# Antibody Fv designs against a Turicibacter PTS sugar transporter

The target was a PTS sugar transporter from Turicibacter, possibly a single domain of it.

Target sequence: MRMYQIKFHSIEDVKAFVNIANHYGYEIQLQRDAYQVDAKSILGVLSLGIGVPMTVLAYTLNASALKRELTSYLI

Starting Fv, with heavy chain (HC) and light chain (LC) each numbered sequentially: VH: EVQLLESGGGLVQPGGSLRLSCAASGFTFEDSDGSWVRQAPGKGLELVSDINSKDDDLATYYSDSVKDRFTISRDDSKNTLYLQMNSLRAEDTAVYYCTVTNEGDETYWGQGTLVTVSS VL: DIQLTQSPSSLSASVGDRVTITCRASQSSPYKLTVIHHWYQQKPGKAPKLLIYRVSNLASGVPSRFSGSGSGTDFTLTISSLQPEDFATYYCQHFVQLPFTFGGGTKVEIK

Predicted complex (target, then binder):
């Protein structure tokens, strides 16, 4: 499993992130504190908020393609 | 067809050095993670070192047993993975396999190269 | 470190038998997701070969008699009808956190 730290600066960032997550067949979760949601669900991701650090959990060993698409959100 | 070919193994005295190479062919190595795994005679498999793709900042891992003595590296222009082994000890005697894990999470293994550390 | 305990350490079986090998992790994942496991086959004098990736996915070129399953800390490799070429040692590996340790192996022998 791969983990990346990200942060959203706007609702447009959330929309773009969810679209990116839906390009991948493997499971992707987004975690903030004890809260963990499906990264492919716009409502789930919005519930975590904006402007706070979050962890992307990618259920794969090699997530190079995903990381390339997440570059603008990485912290 | 994916192929991994290790080289650089041999007989060396304790305290000596060896450099292992692993030449990859049949796909683009730069998008893959690389590792070295060893198997001592009659024993199981042990992860020695890991190096991520450049997309994951070429991050490295070393097992405690080899940390500060071994250095993993890669040259993506040559599709090659390396292991520099310094200050070798008798307990480093093993067959060393390189592995590559592609973006589909399939892991490929080389045929291995024998390293014998003996006085 | 996460320890993997494979069971049994060895077994004897006949061609055509159903064989099940288990791999138990010392800890569960702190995440809601199943821990990623691979299964490998190794014949004497040969390199390991990937059989199953990400718990249940059959690797390219591997016969469909091999299957993997599991959740939590318990994972299994199943060979539905053992063939002569399946006599080997089988290893599991976890990918929860470094070091990505291997199980101790299960040797499958002809009876």

All structures and binding effects described here were computed, and none was measured.

## The heavy-chain loops

The first variant changed HC Asp31 to His in CDR-H1. The starting reference had no reliable pose from which to read contacts. The change raised predicted binding greatly, and this variant became the reference. His31 hydrogen-bonded through its backbone to target Asn62 and Ser64, while its ring packed against and hydrogen-bonded to target Arg68. That combination probably helped settle the pose.

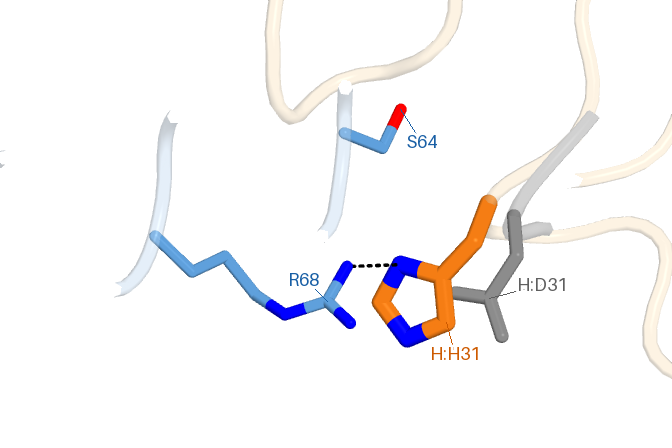
HC Asp31 to His near target Ser64 and Arg68, with the old side chain gray, the new one orange and target residues blue. Here and below, any dashes link polar atoms that lie close in one sampled model; the text goes by what most predictions agree on, which may be fewer bonds.

HC Glu103 to Asp shortened a CDR-H3 residue that packed on target Ser64, hydrogen-bonded to the Ala65 backbone and formed a salt bridge with Arg68. The variant was predicted to bind more weakly than the reference. Asp103 only grazed target Asn62, apparently too short to reach the helix holding those partners.

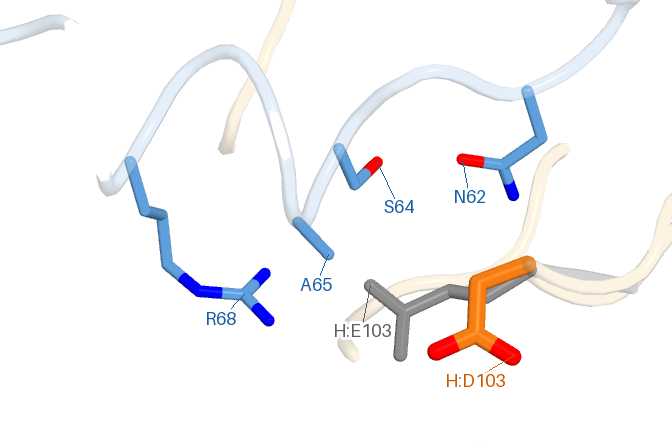
HC Glu103 to Asp, with target Asn62, Ser64, Ala65 and Arg68.

HC Asp55 to Asn was paired with HC Asp105 to Glu. Asp55, in CDR-H2, contacted target Ser64 and Lys67 and formed a salt bridge with Arg68. Asp105, in CDR-H3, packed and hydrogen-bonded along target Thr60, Leu61 and Asn62. This form performed far worse than the reference in the model and yielded no reliable pose. Either the lost charge or the added length could have been responsible.

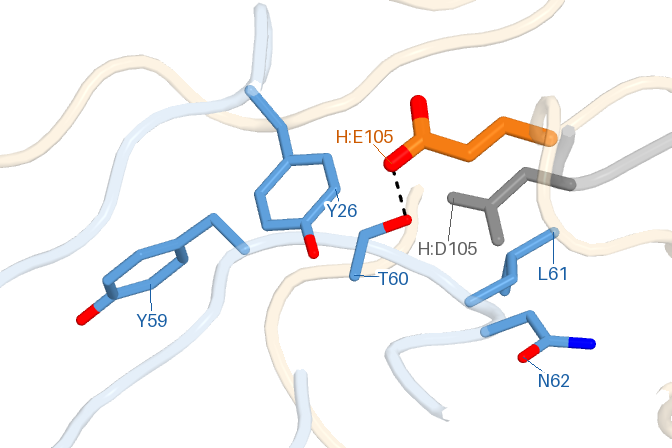
HC Asp105 to Glu, with target Tyr26, Tyr59, Thr60, Leu61 and Asn62.

HC Asp33 to Ser replaced a CDR-H1 salt bridge partner of target Arg2. The predicted effect on binding was unfavorable. Ser33 hydrogen-bonded to the target Leu61 backbone instead, and contacts shifted in both chains, with target Ser64 losing some. The new bond probably could not make up for the charge pair.

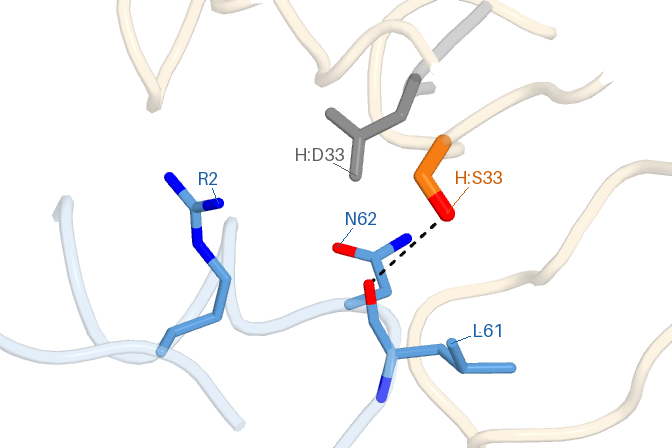
HC Asp33 to Ser, with target Arg2, Leu61 and Asn62.

## CDR-L3

LC Val96 to Leu altered a residue with no consistent target contact. Here the change raised predicted binding and was carried into the reference. Leu96 had no stable contact either, but LC Lys32 now packed on target Gln36 and LC Arg54 on target Tyr59. Any benefit was presumably indirect, through the seating of neighboring loops.

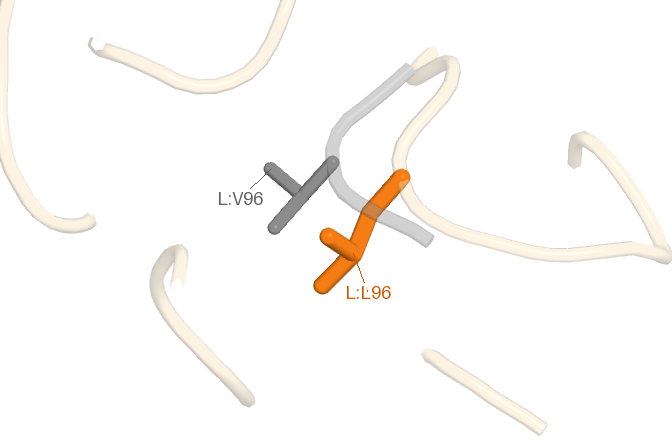
LC Val96 to Leu, with no target residue close enough to draw.

LC Phe100 to Tyr added a hydroxyl to another residue without a lasting target contact. The variant was predicted to be neither stronger nor weaker, and the reference stayed. Tyr100 also made no regular contact, so the hydroxyl likely had no partner to gain.

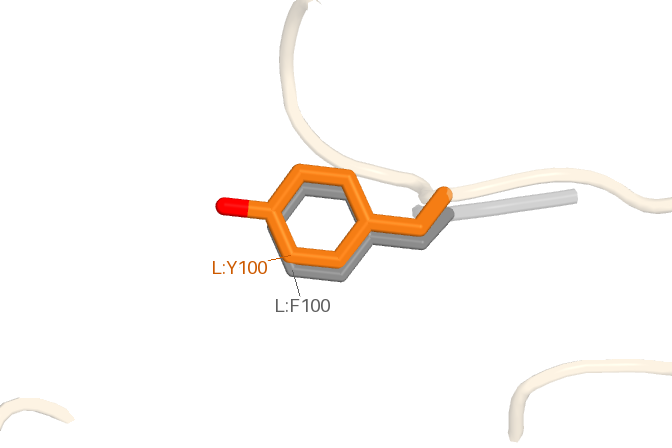
LC Phe100 to Tyr, with no target residue within drawing range.

## CDR-H3, CDR-H2 and CDR-L1

HC Asn102 to Asp came with LC Val35 to Asn. Asn102 hydrogen-bonded through its backbone to target Asn62, and Val35 only brushed target Tyr59. This form performed on a par with the reference in the model and was not kept. Both contacts persisted, plausibly because neither relied much on side-chain identity.

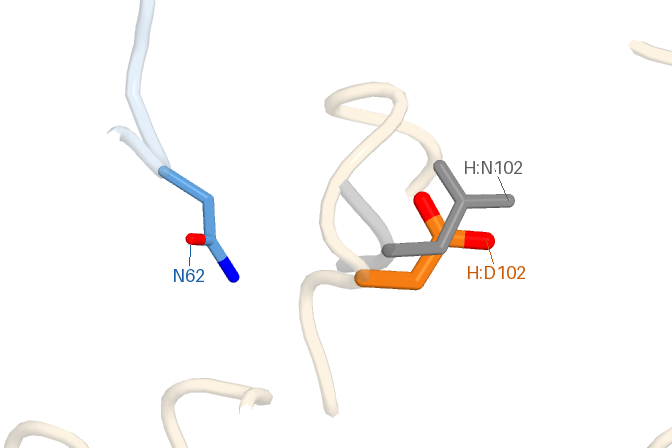
HC Asn102 to Asp, with target Asn62.

HC Asn52 to Asp was combined with LC Lys32 to Pro. Asn52, in CDR-H2, hydrogen-bonded to target Arg2, while Lys32, in CDR-L1, packed on target Gln36. The predicted effect was favorable, and both changes entered the reference. Asp52 formed a salt bridge with Arg2 and Pro32 kept the Gln36 packing, although HC Glu103 stopped packing on target Asn62 and LC Thr34 lost a backbone hydrogen bond to target Tyr59. The charge pair may have helped, as may a stiffer loop from proline, but neither was tested alone.

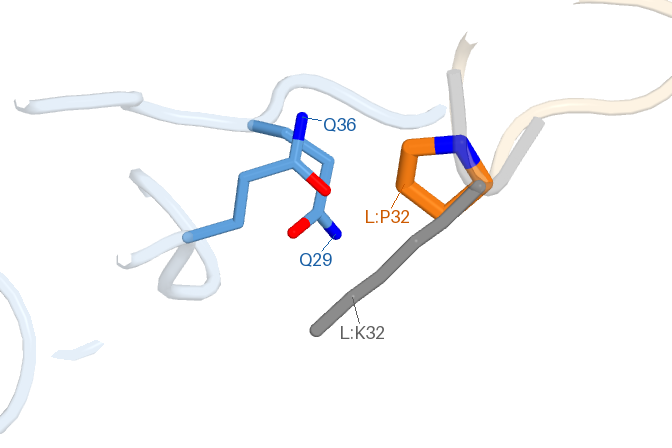
LC Lys32 to Pro, with target Gln29 and Gln36.

## CDR-H3 at the target helix

HC Asn102 to Asp was next joined by HC Glu103 to Asp. Asn102 had its backbone bond to target Asn62, and Glu103 engaged target Ser64, Ala65 and Arg68. Together the changes lowered predicted binding sharply. Asp102 kept the backbone bond, but Asp103 made only glancing contacts, suggesting again that reach mattered.

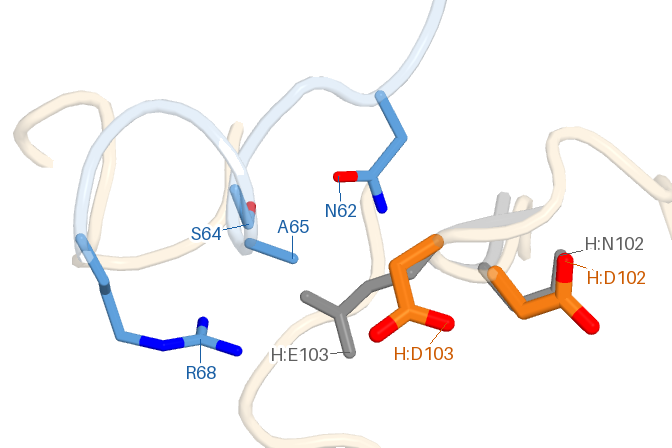
HC Asn102 to Asp and HC Glu103 to Asp, with target Asn62, Ser64, Ala65 and Arg68.

HC Glu103 to Asp was then made alone in this reference, where Glu103 held the same three target partners. The variant was the weaker predicted binder, with Asp103 just skimming target Asn62. Shortening was therefore costly by itself. The larger drop in the pair hinted that Asp102 added to the damage, though the contacts did not show how.

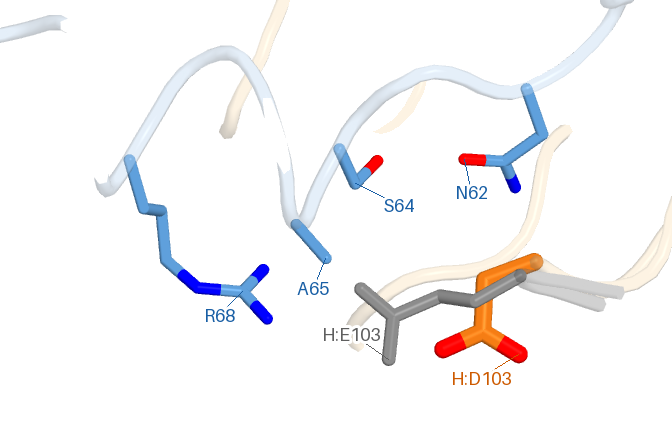
HC Glu103 to Asp alone, with target Asn62, Ser64, Ala65 and Arg68.

## The surface around target Met1 and Arg2

LC Ile36 to Ala trimmed a CDR-L1 side chain that packed on target Met1, Tyr59, Thr60 and Leu61. This form performed worse than the reference in the model. Ala36 held no consistent contact, and HC Asp56 lost its salt bridge with target Arg2. LC Phe95, Leu96 and Phe100 gained packing on the same patch but apparently could not replace the isoleucine's bulk.

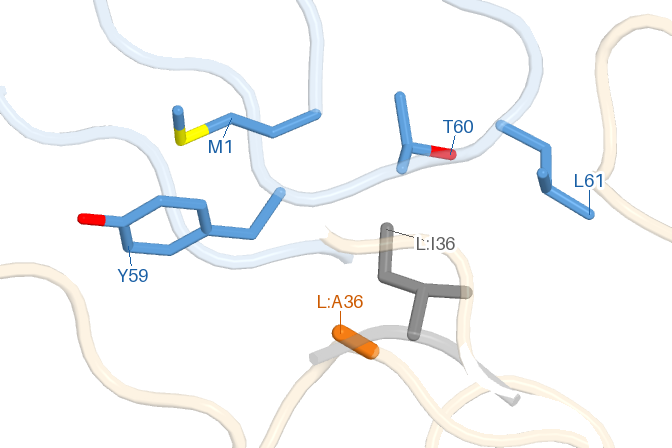
LC Ile36 to Ala, with target Met1, Tyr59, Thr60 and Leu61.

HC Asp52 to Glu lengthened a side chain that formed a salt bridge with target Arg2. The predicted effect was unfavorable. Glu52 kept the bridge and added packing on Arg2, so the contacts did not explain the decline. The longer, more flexible chain may have fitted less comfortably.

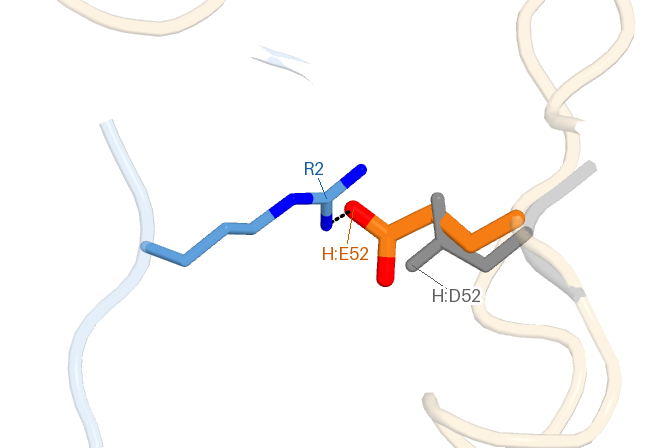
HC Asp52 to Glu, with target Arg2.

HC Asp33 to Gly removed another side chain bridging to target Arg2. Here the change lowered predicted binding. Gly33 scarcely reached target Asn62, and HC Glu103 stopped packing on target Ser64. As with serine, the missing carboxylate was the likely cause.

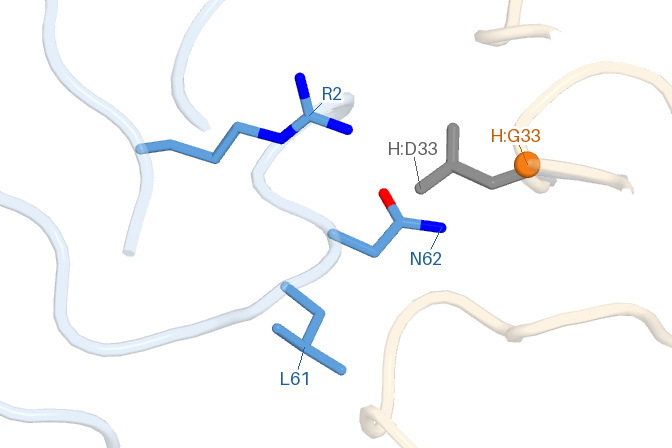
HC Asp33 to Gly, with target Arg2, Leu61 and Asn62.

## The Thr60 to Arg68 stretch of the target

HC Ser53 to Leu enlarged a CDR-H2 residue that hydrogen-bonded to target Ser64. The variant was a far weaker predicted binder. Leu53 packed on target Asn62 instead, HC His31 traded its backbone bond to Ser64 for a side-chain one, and HC Asp55 stopped packing on Ser64 and target Arg68. A bulky nonpolar group probably crowded this polar site.

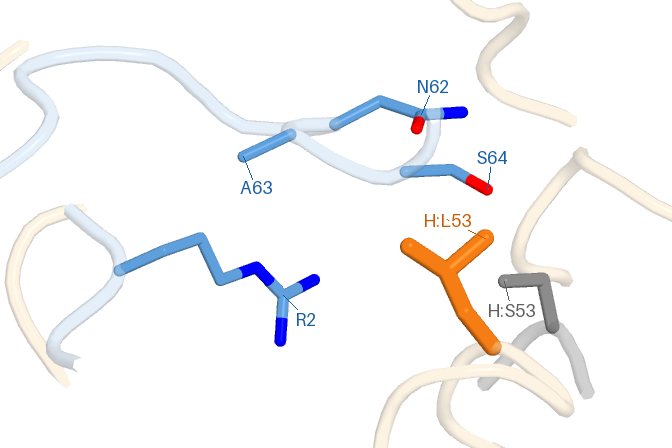
HC Ser53 to Leu, with target Arg2, Asn62, Ala63 and Ser64.

HC Asp105 to Ser altered the residue that packed on target Thr60 and Leu61 and hydrogen-bonded to Thr60 and the Leu61 and Asn62 backbone. This form performed worse than the reference in the model. Ser105 kept the hydrogen bonds but lost the Thr60 packing, and HC Glu103 stopped packing on target Ser64. A hydroxyl likely gripped this loop less firmly than a carboxylate.

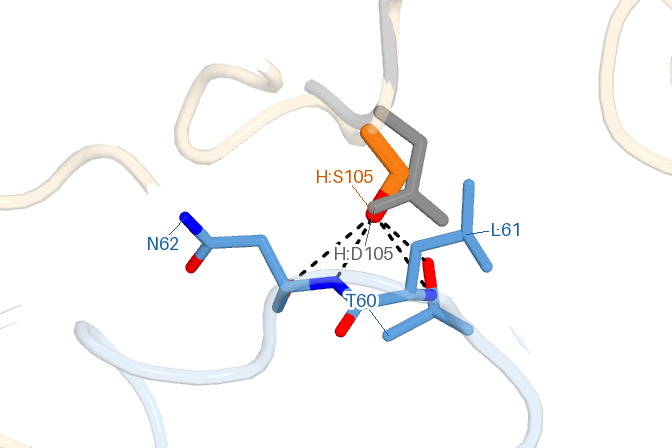
HC Asp105 to Ser, with target Thr60, Leu61 and Asn62.

HC Asp55 to Arg reversed the charge of a residue that contacted target Ser64 and Lys67 and bridged to Arg68. The predicted effect was strongly unfavorable. Arg55 kept the hydrogen bonds and packing but put a positive charge beside Arg68, and HC His31 lost its Arg68 contacts and its backbone bond to Ser64. Repulsion in place of a salt bridge was the probable cause.

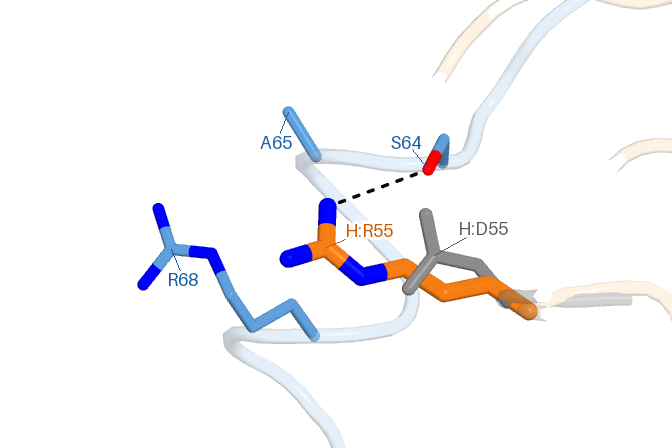
HC Asp55 to Arg, with target Ser64, Ala65 and Arg68.

## The resulting interface

The best design carried HC Asp31 to His, HC Asn52 to Asp, LC Lys32 to Pro and LC Val96 to Leu. It was predicted to bind far better than the start, with moderate confidence in the modelled interface.

Final sequence: VH: EVQLLESGGGLVQPGGSLRLSCAASGFTFEHSDGSWVRQAPGKGLELVSDIDSKDDDLATYYSDSVKDRFTISRDDSKNTLYLQMNSLRAEDTAVYYCTVTNEGDETYWGQGTLVTVSS VL: DIQLTQSPSSLSASVGDRVTITCRASQSSPYPLTVIHHWYQQKPGKAPKLLIYRVSNLASGVPSRFSGSGSGTDFTLTISSLQPEDFATYYCQHFLQLPFTFGGGTKVEIK

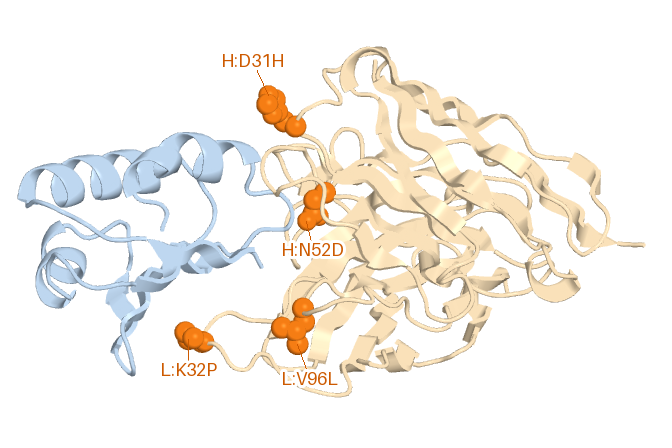
The final complex, with the target pale blue, the binder pale orange and side chains that differ from the start as orange spheres.

The predictions favored acidic heavy-chain residues facing the target's basic ones: HC Asp33, Asp52 and Asp56 at Arg2, Asp56 and Asp57 at Lys67, and Asp55 and Glu103 at Arg68. Length mattered as well as charge, with Glu preferred at HC 103 and Asp at HC 52. Around target Ser64 and Arg68, the models favored His at HC 31 and a small polar Ser at HC 53, while HC Asp105 suited the Thr60 to Asn62 loop.

The light chain supplied mostly nonpolar packing. LC Ile36 covered target Met1 and Tyr59 to Leu61, flanked by LC Tyr31, Leu33 and Phe95, whose roles were not tested, and Leu was favored at LC 96 without a direct contact. The predictions argued against shrinking LC Ile36, removing the carboxylates at HC 33 or 105, adding bulk at HC 53, or placing positive charge beside target Arg68.